A protein surface that mixes greasy side chains with amides and acids poses an awkward problem: a binder must cover the hydrocarbon while leaving each polar group a partner or access to water. The largely helical site on the ribosomal processing cysteine protease Prp, from Tissierellales, is such a surface. All structures and binding effects here are predicted by computer, not measured at the bench.

Target sequence: MIKVKILRNSEGGIVGYNVEGHSGYSRKGRDIVCAAVSILTQNSLIALHEVCGVDEENIKYYIDDKEGILKVLLQGNLNEVQRNNVYIVLSTMELGIKNLMESYPENVRLEDEEV

Starting minibinder, 82 residues: QEESEREAIRSVLRSALIAFRANYVADERSGGGGSEEFLKLIRKLREAIENIDSFDEEEIAEALSDLASSFREFLLAYRFRR

Computed backbone of the complex, before any changes:
């Protein structure tokens, strides 16, 4: 089971996300569910800097390939434009995860967490 | 539910291509150098989308694994570009 957590502040804005675990889906040692989640979540990390304009110093992230971990947390004061762009980008990622979860309900879980 | 699974994968790839093209355009506007790495990954995404209907399950798995590795390599190399 891969767990994707969307991290929200008290105002409902998205401030980060965590990806943990292994899908448990394997055919001949190939985990297409893990690969699909990785594509969505890593692409979104790039977009936080490139599309949303969030400075690298305000993007805290941690990757551990052996444990299947990607953790992303936005820090510092983002302006209104940055916050709106982050919300759109990460909501689009969330939609992609929801679509994947509809076809792989035993392999992917999507959760919200208030921070 | 093989067709439902293929549609979910197709949706993932389309979403990734749209977002990554936006990343490329944003990088170009900021003077990031319009790197070959962006275009190479965009090409891989487009090719996967164009061929996914003809792929069997093993080919889908291989294509997604290759893409995921390519994104990982891009992410690790990219953070050093300024």
């Amino acid at each position: 089971m891969i767990k994707v957590k969307i991290l929200r502040n008290s105002e409902g804005g998205i401030v980060g996300y965590n990806v943990e675990g292994h899908s448990g889906y394997s055919r001949k040692g190939r985990d297409i569910v893990c690969a699909a989640v990785s594509i969505l979540t890593q692409n979104s990390l790039i977009a936080l800097h490139e599309v949303c304009g969030v400075d690298e110093e305000n993007i805290k992230y941690y990757i551990d390939d052996k444990e299947g971990i990607l953790k992303v947390l936005l820090q510092g004061n983002l302006n209104e434009v940055q916050r709106n762009n982050v919300y759109i980008v990460l909501s689009t990622m969330e939609l992609g995860i929801k679509n994947l979860m509809e076809s792989y309900p035993e392999n992917v879980r999507l959760e919200d967490e208030e921070v | 539910q093989e067709e439902s699974e293929r549609e979910a994968i197709r949706s993932v790839l389309r979403s990734a291509l749209i977002a990554f093209r936006a990343n490329y355009v944003a990088d170009e506007r900021s003077g990031g150098g319009g790197s070959e790495e962006f275009l190479k990954l965009i090409r891989k995404l487009r090719e996967a989308i164009e061929n996914i209907d003809s792929f069997d399950e093993e080919e889908i798995a291989e294509a997604l694994s290759d893409l995921a590795s390519s994104f990982r390599e891009f992410l690790l190399a990219y953070r050093f570009r300024r």

Each mutant is built from, and compared with, the best design so far, called the incumbent. Replacements are always in the binder.

Problem: What does Asp27Glu + Leu67Ala + Arg72Lys do?

Solution: It greatly underperforms in silico, and no reliable pose emerges. In the starting design, Asp27 lies near target Glu50, Leu67 rests against target Ile39, and Arg72 hydrogen-bonds to target Gln42 and forms a salt bridge with target Asp65. Alanine may sacrifice packing, and lysine may struggle to serve both of arginine's partners.

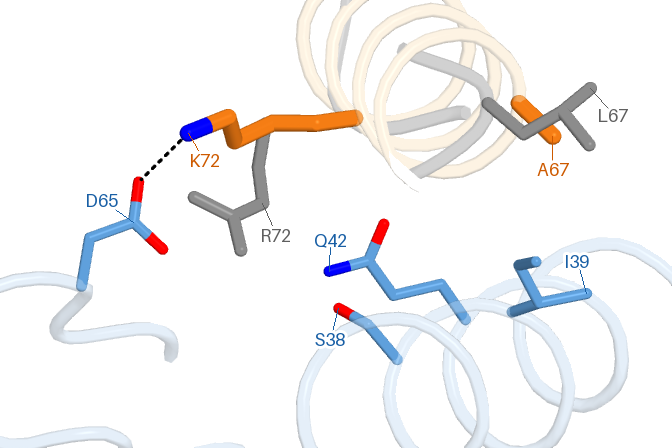
Arg72Lys + Leu67Ala, with old side chains gray, new ones orange, and target Ile39, Gln42 and Asp65 blue. The close-ups each come from a single predicted structure, whose polar contacts are dashed; the text follows the consensus of the predictions, so the two can differ.

Problem: How does Ala68Pro + Arg79Gln fare?

Solution: The calculation strongly disfavors it and cannot place it confidently. Ala68 sits against target Ala35, while Arg79 has no consistent partner. Proline, lacking a backbone hydrogen-bond donor, plausibly distorts the binder's third helix.

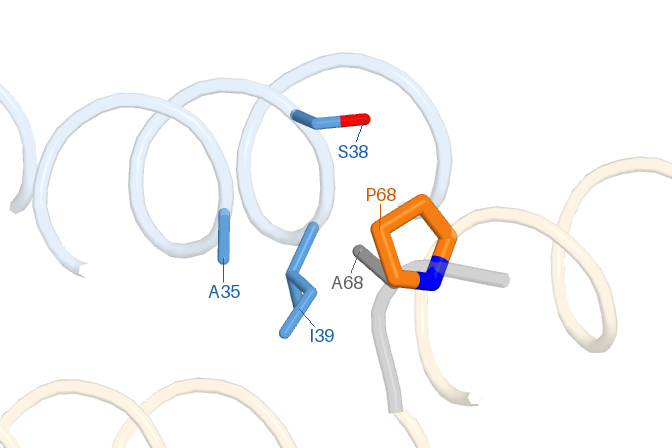
Ala68Pro beside target Ala35, Ser38 and Ile39.

Problem: What about Glu5Met + Asn23Glu + Arg79Ala?

Solution: This mutant is expected to reduce affinity. It alters Glu5, which leans on target Tyr104, and Asn23, which hydrogen-bonds to target Asn43. Its pose is too uncertain to show which change matters.

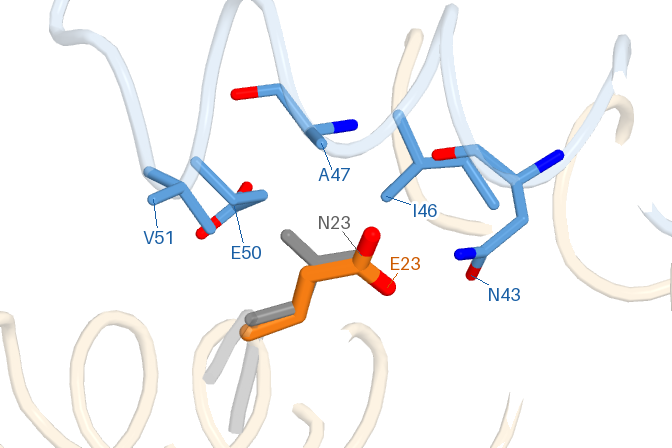
Asn23Glu near target Asn43, Ile46 and Glu50.

Problem: What follows from Asn23Thr + Leu64Phe + Arg82Lys?

Solution: It underperforms in silico, with no dependable pose. Threonine may fall short of target Asn43, or phenylalanine may crowd target Ile32, where Leu64 rests. Arg82, in a loop, only grazes the target.

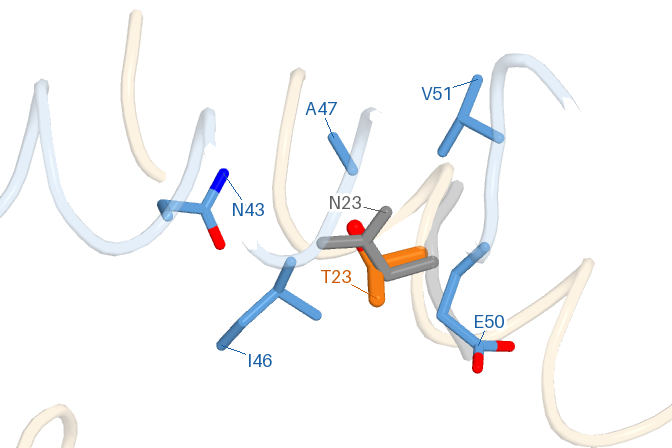
Asn23Thr near target Asn43, Ile46 and Ala47.

Problem: How does Glu5Phe + Ser11Gly + Asn23Ile compare?

Solution: It is expected to reduce affinity sharply. Isoleucine cannot reproduce the side-chain hydrogen bond to target Asn43, and glycine may loosen the binder's first helix, but no trustworthy pose supports either explanation.

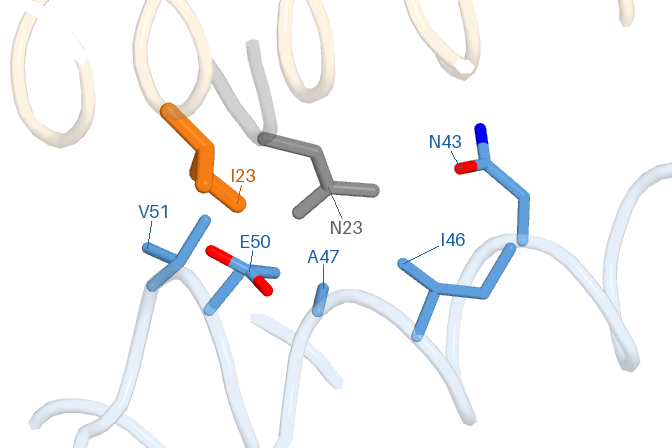
Asn23Ile laid onto the earlier design's pose, near target Asn43 and Ile46.

Problem: What happens with Glu5Asn + Arg72Lys?

Solution: The calculation disfavors it and leaves its placement uncertain. Both mutants carrying Lys72 have now lost, suggesting that arginine's broad guanidinium suits target Gln42 and Asp65, although neither isolates that replacement.

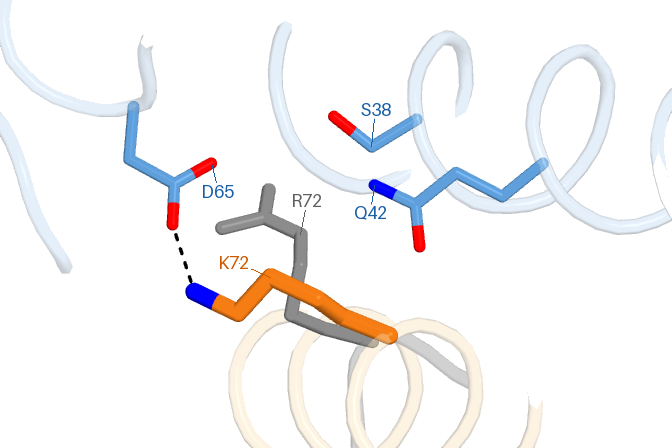
Arg72Lys with target Ser38, Gln42 and Asp65.

Problem: What is the effect of Ala8Val + Ile9Val?

Solution: It roughly ties in silico, so the starting design remains the incumbent. Both positions originally skim the target. Val8 now meets target Tyr104, but Glu5 leaves that ring and Ser4 loses its hydrogen bonds to target Ser103, perhaps an even trade.

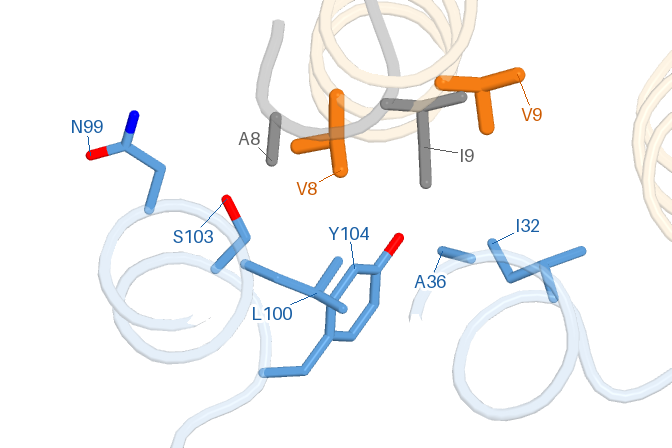
Ala8Val + Ile9Val near target Ile32, Ser103 and Tyr104.

Problem: Where does Ser4Gln + Phe20Thr + Leu64Met land?

Solution: It far outperforms the incumbent in silico and takes its place. Where Phe20 pressed a ring against target Asn43, Thr20 offers a hydrogen bond, plausibly a better match for an amide. Flexible Met64 meets target Ala35 and Ala36 instead of Ile32, which binder Ile9 now covers. Gln4 gives up the bonds to target Ser103. No single replacement can claim the gain.

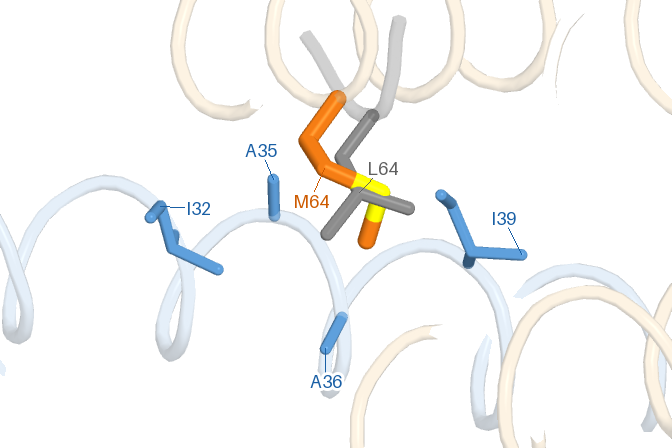
Leu64Met among target Ile32, Ala35, Ala36 and Ile39.

Problem: What does Ser15Thr + Asn23Glu do?

Solution: It is expected to enhance affinity and becomes the incumbent. Thr15, with its extra methyl, settles against target Leu40. Glu23 surrenders hydrogen bonding to target Asn43 but extends past target Ile46 and Ala47 to Glu50 and Val51. Asn23Glu also appeared in a losing mutant, so context may matter: Thr20 now supplies that amide with a partner.

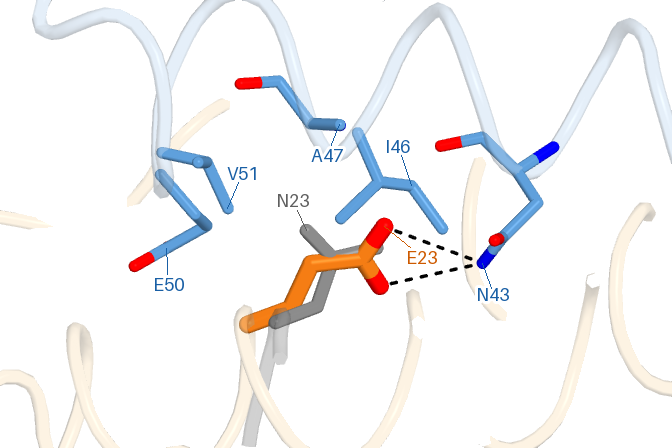
Asn23Glu alongside target Ile46, Ala47, Glu50 and Val51.

Problem: How does Glu23Lys + Phe38Arg + Phe71His fare?

Solution: It is heavily disfavored by the calculation, without a credible pose. Phe38, on the second helix, covers target Ile46, and Phe71 covers target Ile39. Charged or polar substitutes probably suit those isoleucines poorly.

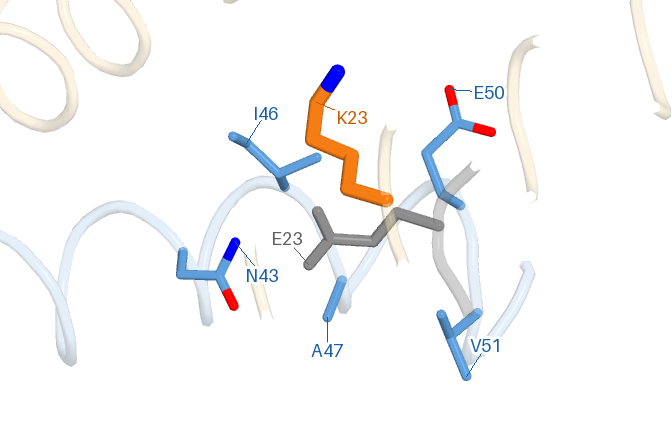
Glu23Lys laid onto the earlier design's pose, near target Ile46 and Glu50.

Problem: What about Glu57Trp + Leu67Met + Leu75Gly?

Solution: This mutant underperforms in silico. Trp57 spreads over target Arg27, Lys28, Arg30 and Ile32, and Met67 keeps contact with target Ile39. Glycine, however, abandons Leu75's packing against target Gln42, Leu45, Ile46 and Ile63, which likely outweighs the additions.

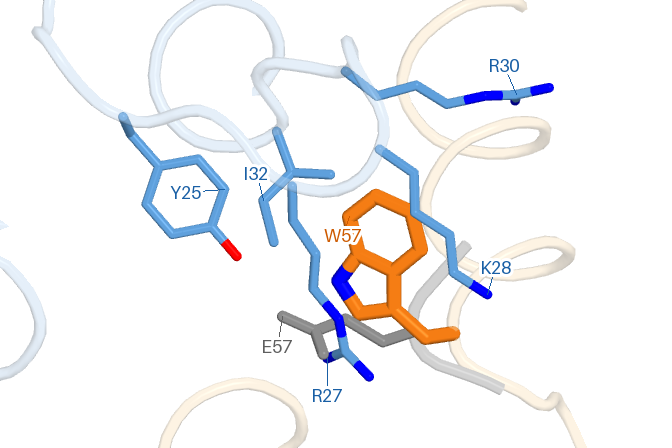
Glu57Trp beside target Arg27, Lys28, Arg30 and Ile32.

Problem: What follows from Ala16Met + Glu23Lys + Ala26Lys?

Solution: A large reduction in affinity is expected, even though Met16 adds packing and Lys23 forms a salt bridge with target Glu50. Position 23 leaves target Ile46 and Ala47, Thr20 loses its bond to target Asn43, and Lys26 finds no lasting partner. The charge pair apparently cannot compensate.

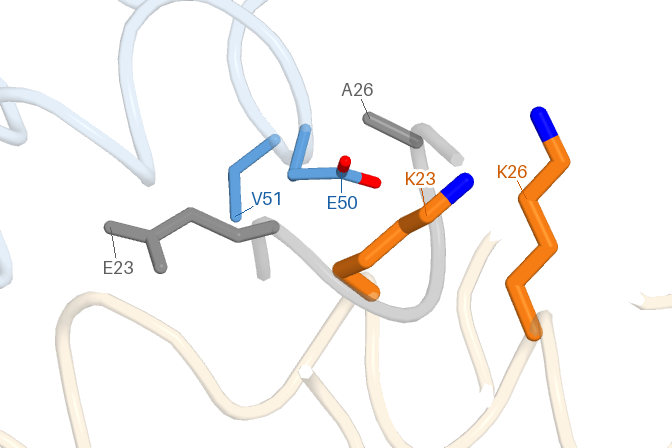
Glu23Lys + Ala26Lys near target Glu50 and Val51, with the old binder laid onto the new pose.

Problem: How does Ala61Leu + Ser65Gln compare?

Solution: Predicted affinity is essentially unchanged, and the incumbent stays. Leu61 adds contact with target Asp31, while Gln65 only brushes the surface. Arg72 loses its packing against target Asp65, possibly cancelling any benefit.

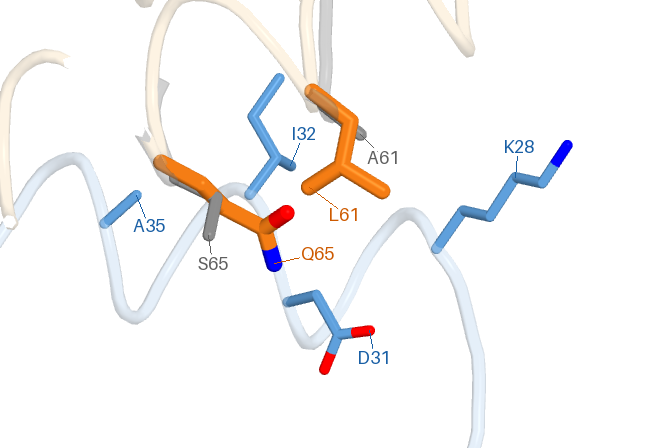
Ala61Leu + Ser65Gln near target Asp31, Ile32 and Ala35.

Problem: What happens with Glu23Tyr + Phe38Glu + Leu76Phe?

Solution: It underperforms by a wide margin in silico. Tyr23 hydrogen-bonds to target Asn43, but neither Glu38 nor Phe76 holds a contact. Trading Phe38's ring for an acid probably uncovers target Ile46 and may repel target Glu50.

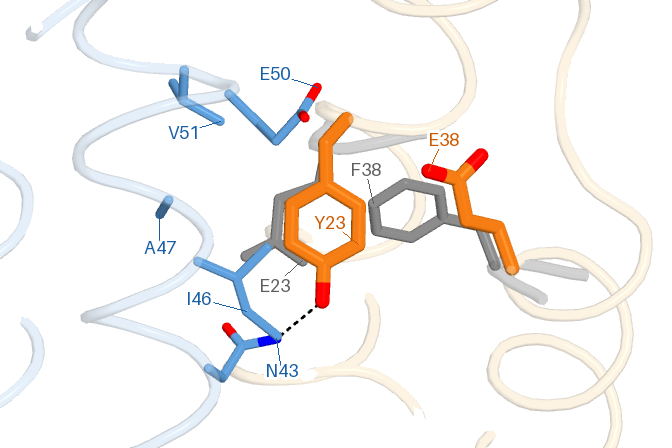
Glu23Tyr + Phe38Glu with target Asn43, Ile46 and Glu50.

Problem: What is the effect of Ala19Leu + Ser65Gln + Phe74Tyr?

Solution: The calculation favors it, making it the incumbent. Ala19 scarcely reached the target, whereas Leu19 lies against target Asn43 and Ala47. Gln65 stays peripheral, and Tyr74 retains phenylalanine's contact with target Ile46. Leucine filling spare space is a plausible explanation, though it is not tested alone.

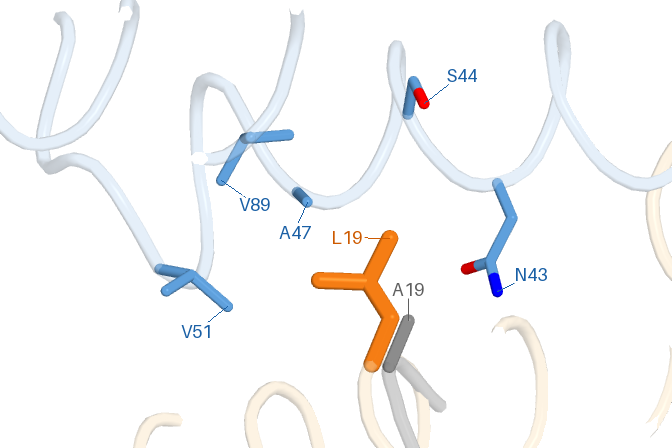
Ala19Leu near target Asn43, Ser44 and Ala47.

Problem: Where does Glu5Leu + Glu23Tyr land?

Solution: It is expected to reduce affinity greatly. Leu5 adds contact with target Ile32, and Tyr23 hydrogen-bonds to target Asn43. However, Glu23's bond to the backbone of target Ala47 disappears, Leu19 leaves that alanine, and Phe38 leaves target Ile46. The bulky tyrosine may displace its neighbors.

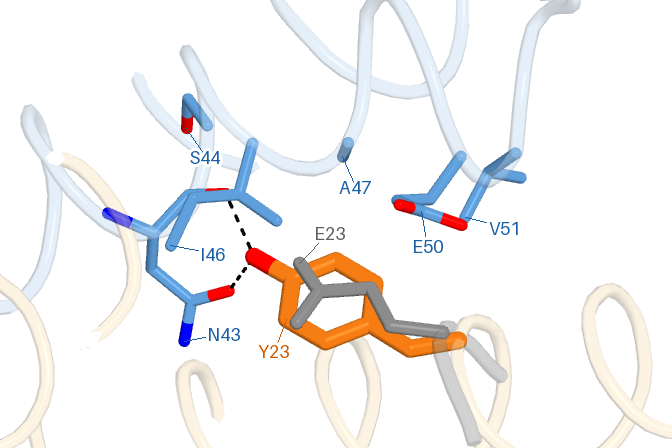
Glu23Tyr among target Asn43, Ile46, Ala47 and Val51.

Problem: What does Gly34Phe + Glu47Ser + Phe71Leu do?

Solution: The calculation strongly disfavors it. Leu71 keeps the ring's partners, target Ile39 and Asn43, and adds target Ile46, while Phe34 hardly reaches the target and Ser47 stays clear. Some packing by Val12 and Leu19 is lost, but the contacts do not explain so large a drop.

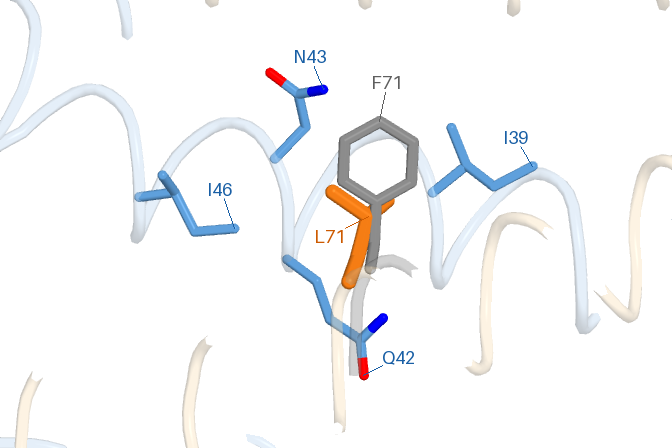
Phe71Leu with target Ile39, Gln42, Asn43 and Ile46.

The overall best design carries Ser4Gln + Ser15Thr + Ala19Leu + Phe20Thr + Asn23Glu + Leu64Met + Ser65Gln + Phe74Tyr. It far outperforms the start in silico, with a confidently modelled interface.

Final sequence: QEEQEREAIRSVLRTALILTRAEYVADERSGGGGSEEFLKLIRKLREAIENIDSFDEEEIAEAMQDLASSFREYLLAYRFRR

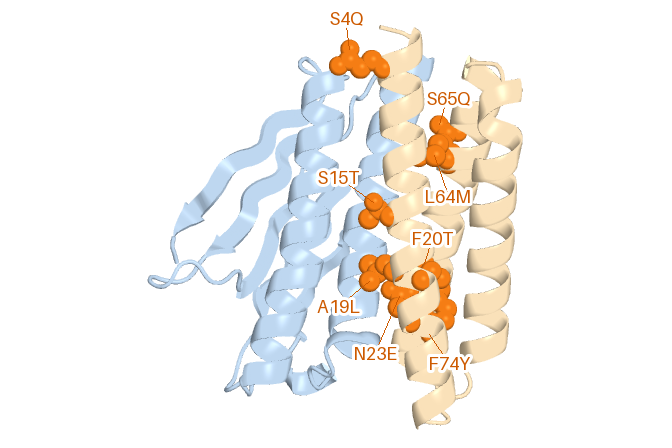
The final complex, with the target pale blue, the binder pale orange, and side chains that differ from the start as orange spheres.

The predictions favor a binder that covers this target's hydrophobic patches with well-fitted side chains. Val12 and Thr15 meet target Leu40, and Leu19 reaches target Ala47. Met64, Leu67 and Phe71 gather around target Ile39, while Phe38, Tyr74 and Leu75 surround target Ile46. Polar groups are favored where they have specific partners: a small hydroxyl at binder position 20 for target Asn43, glutamate at 23 along target Ile46, Ala47, Glu50 and Val51, and arginine at 72 for target Gln42 and Asp65.

Because replacements come in groups, individual warnings are inferences. Still, the calculation disfavors mutants with lysine or tyrosine at binder position 23, a charge at 38, histidine or leucine at 71, lysine at 72, shrunken leucines at 67 or 75, or a new proline or glycine in an interface helix. An added salt bridge or larger side chain is not enough to raise predicted affinity when established contacts give way around it.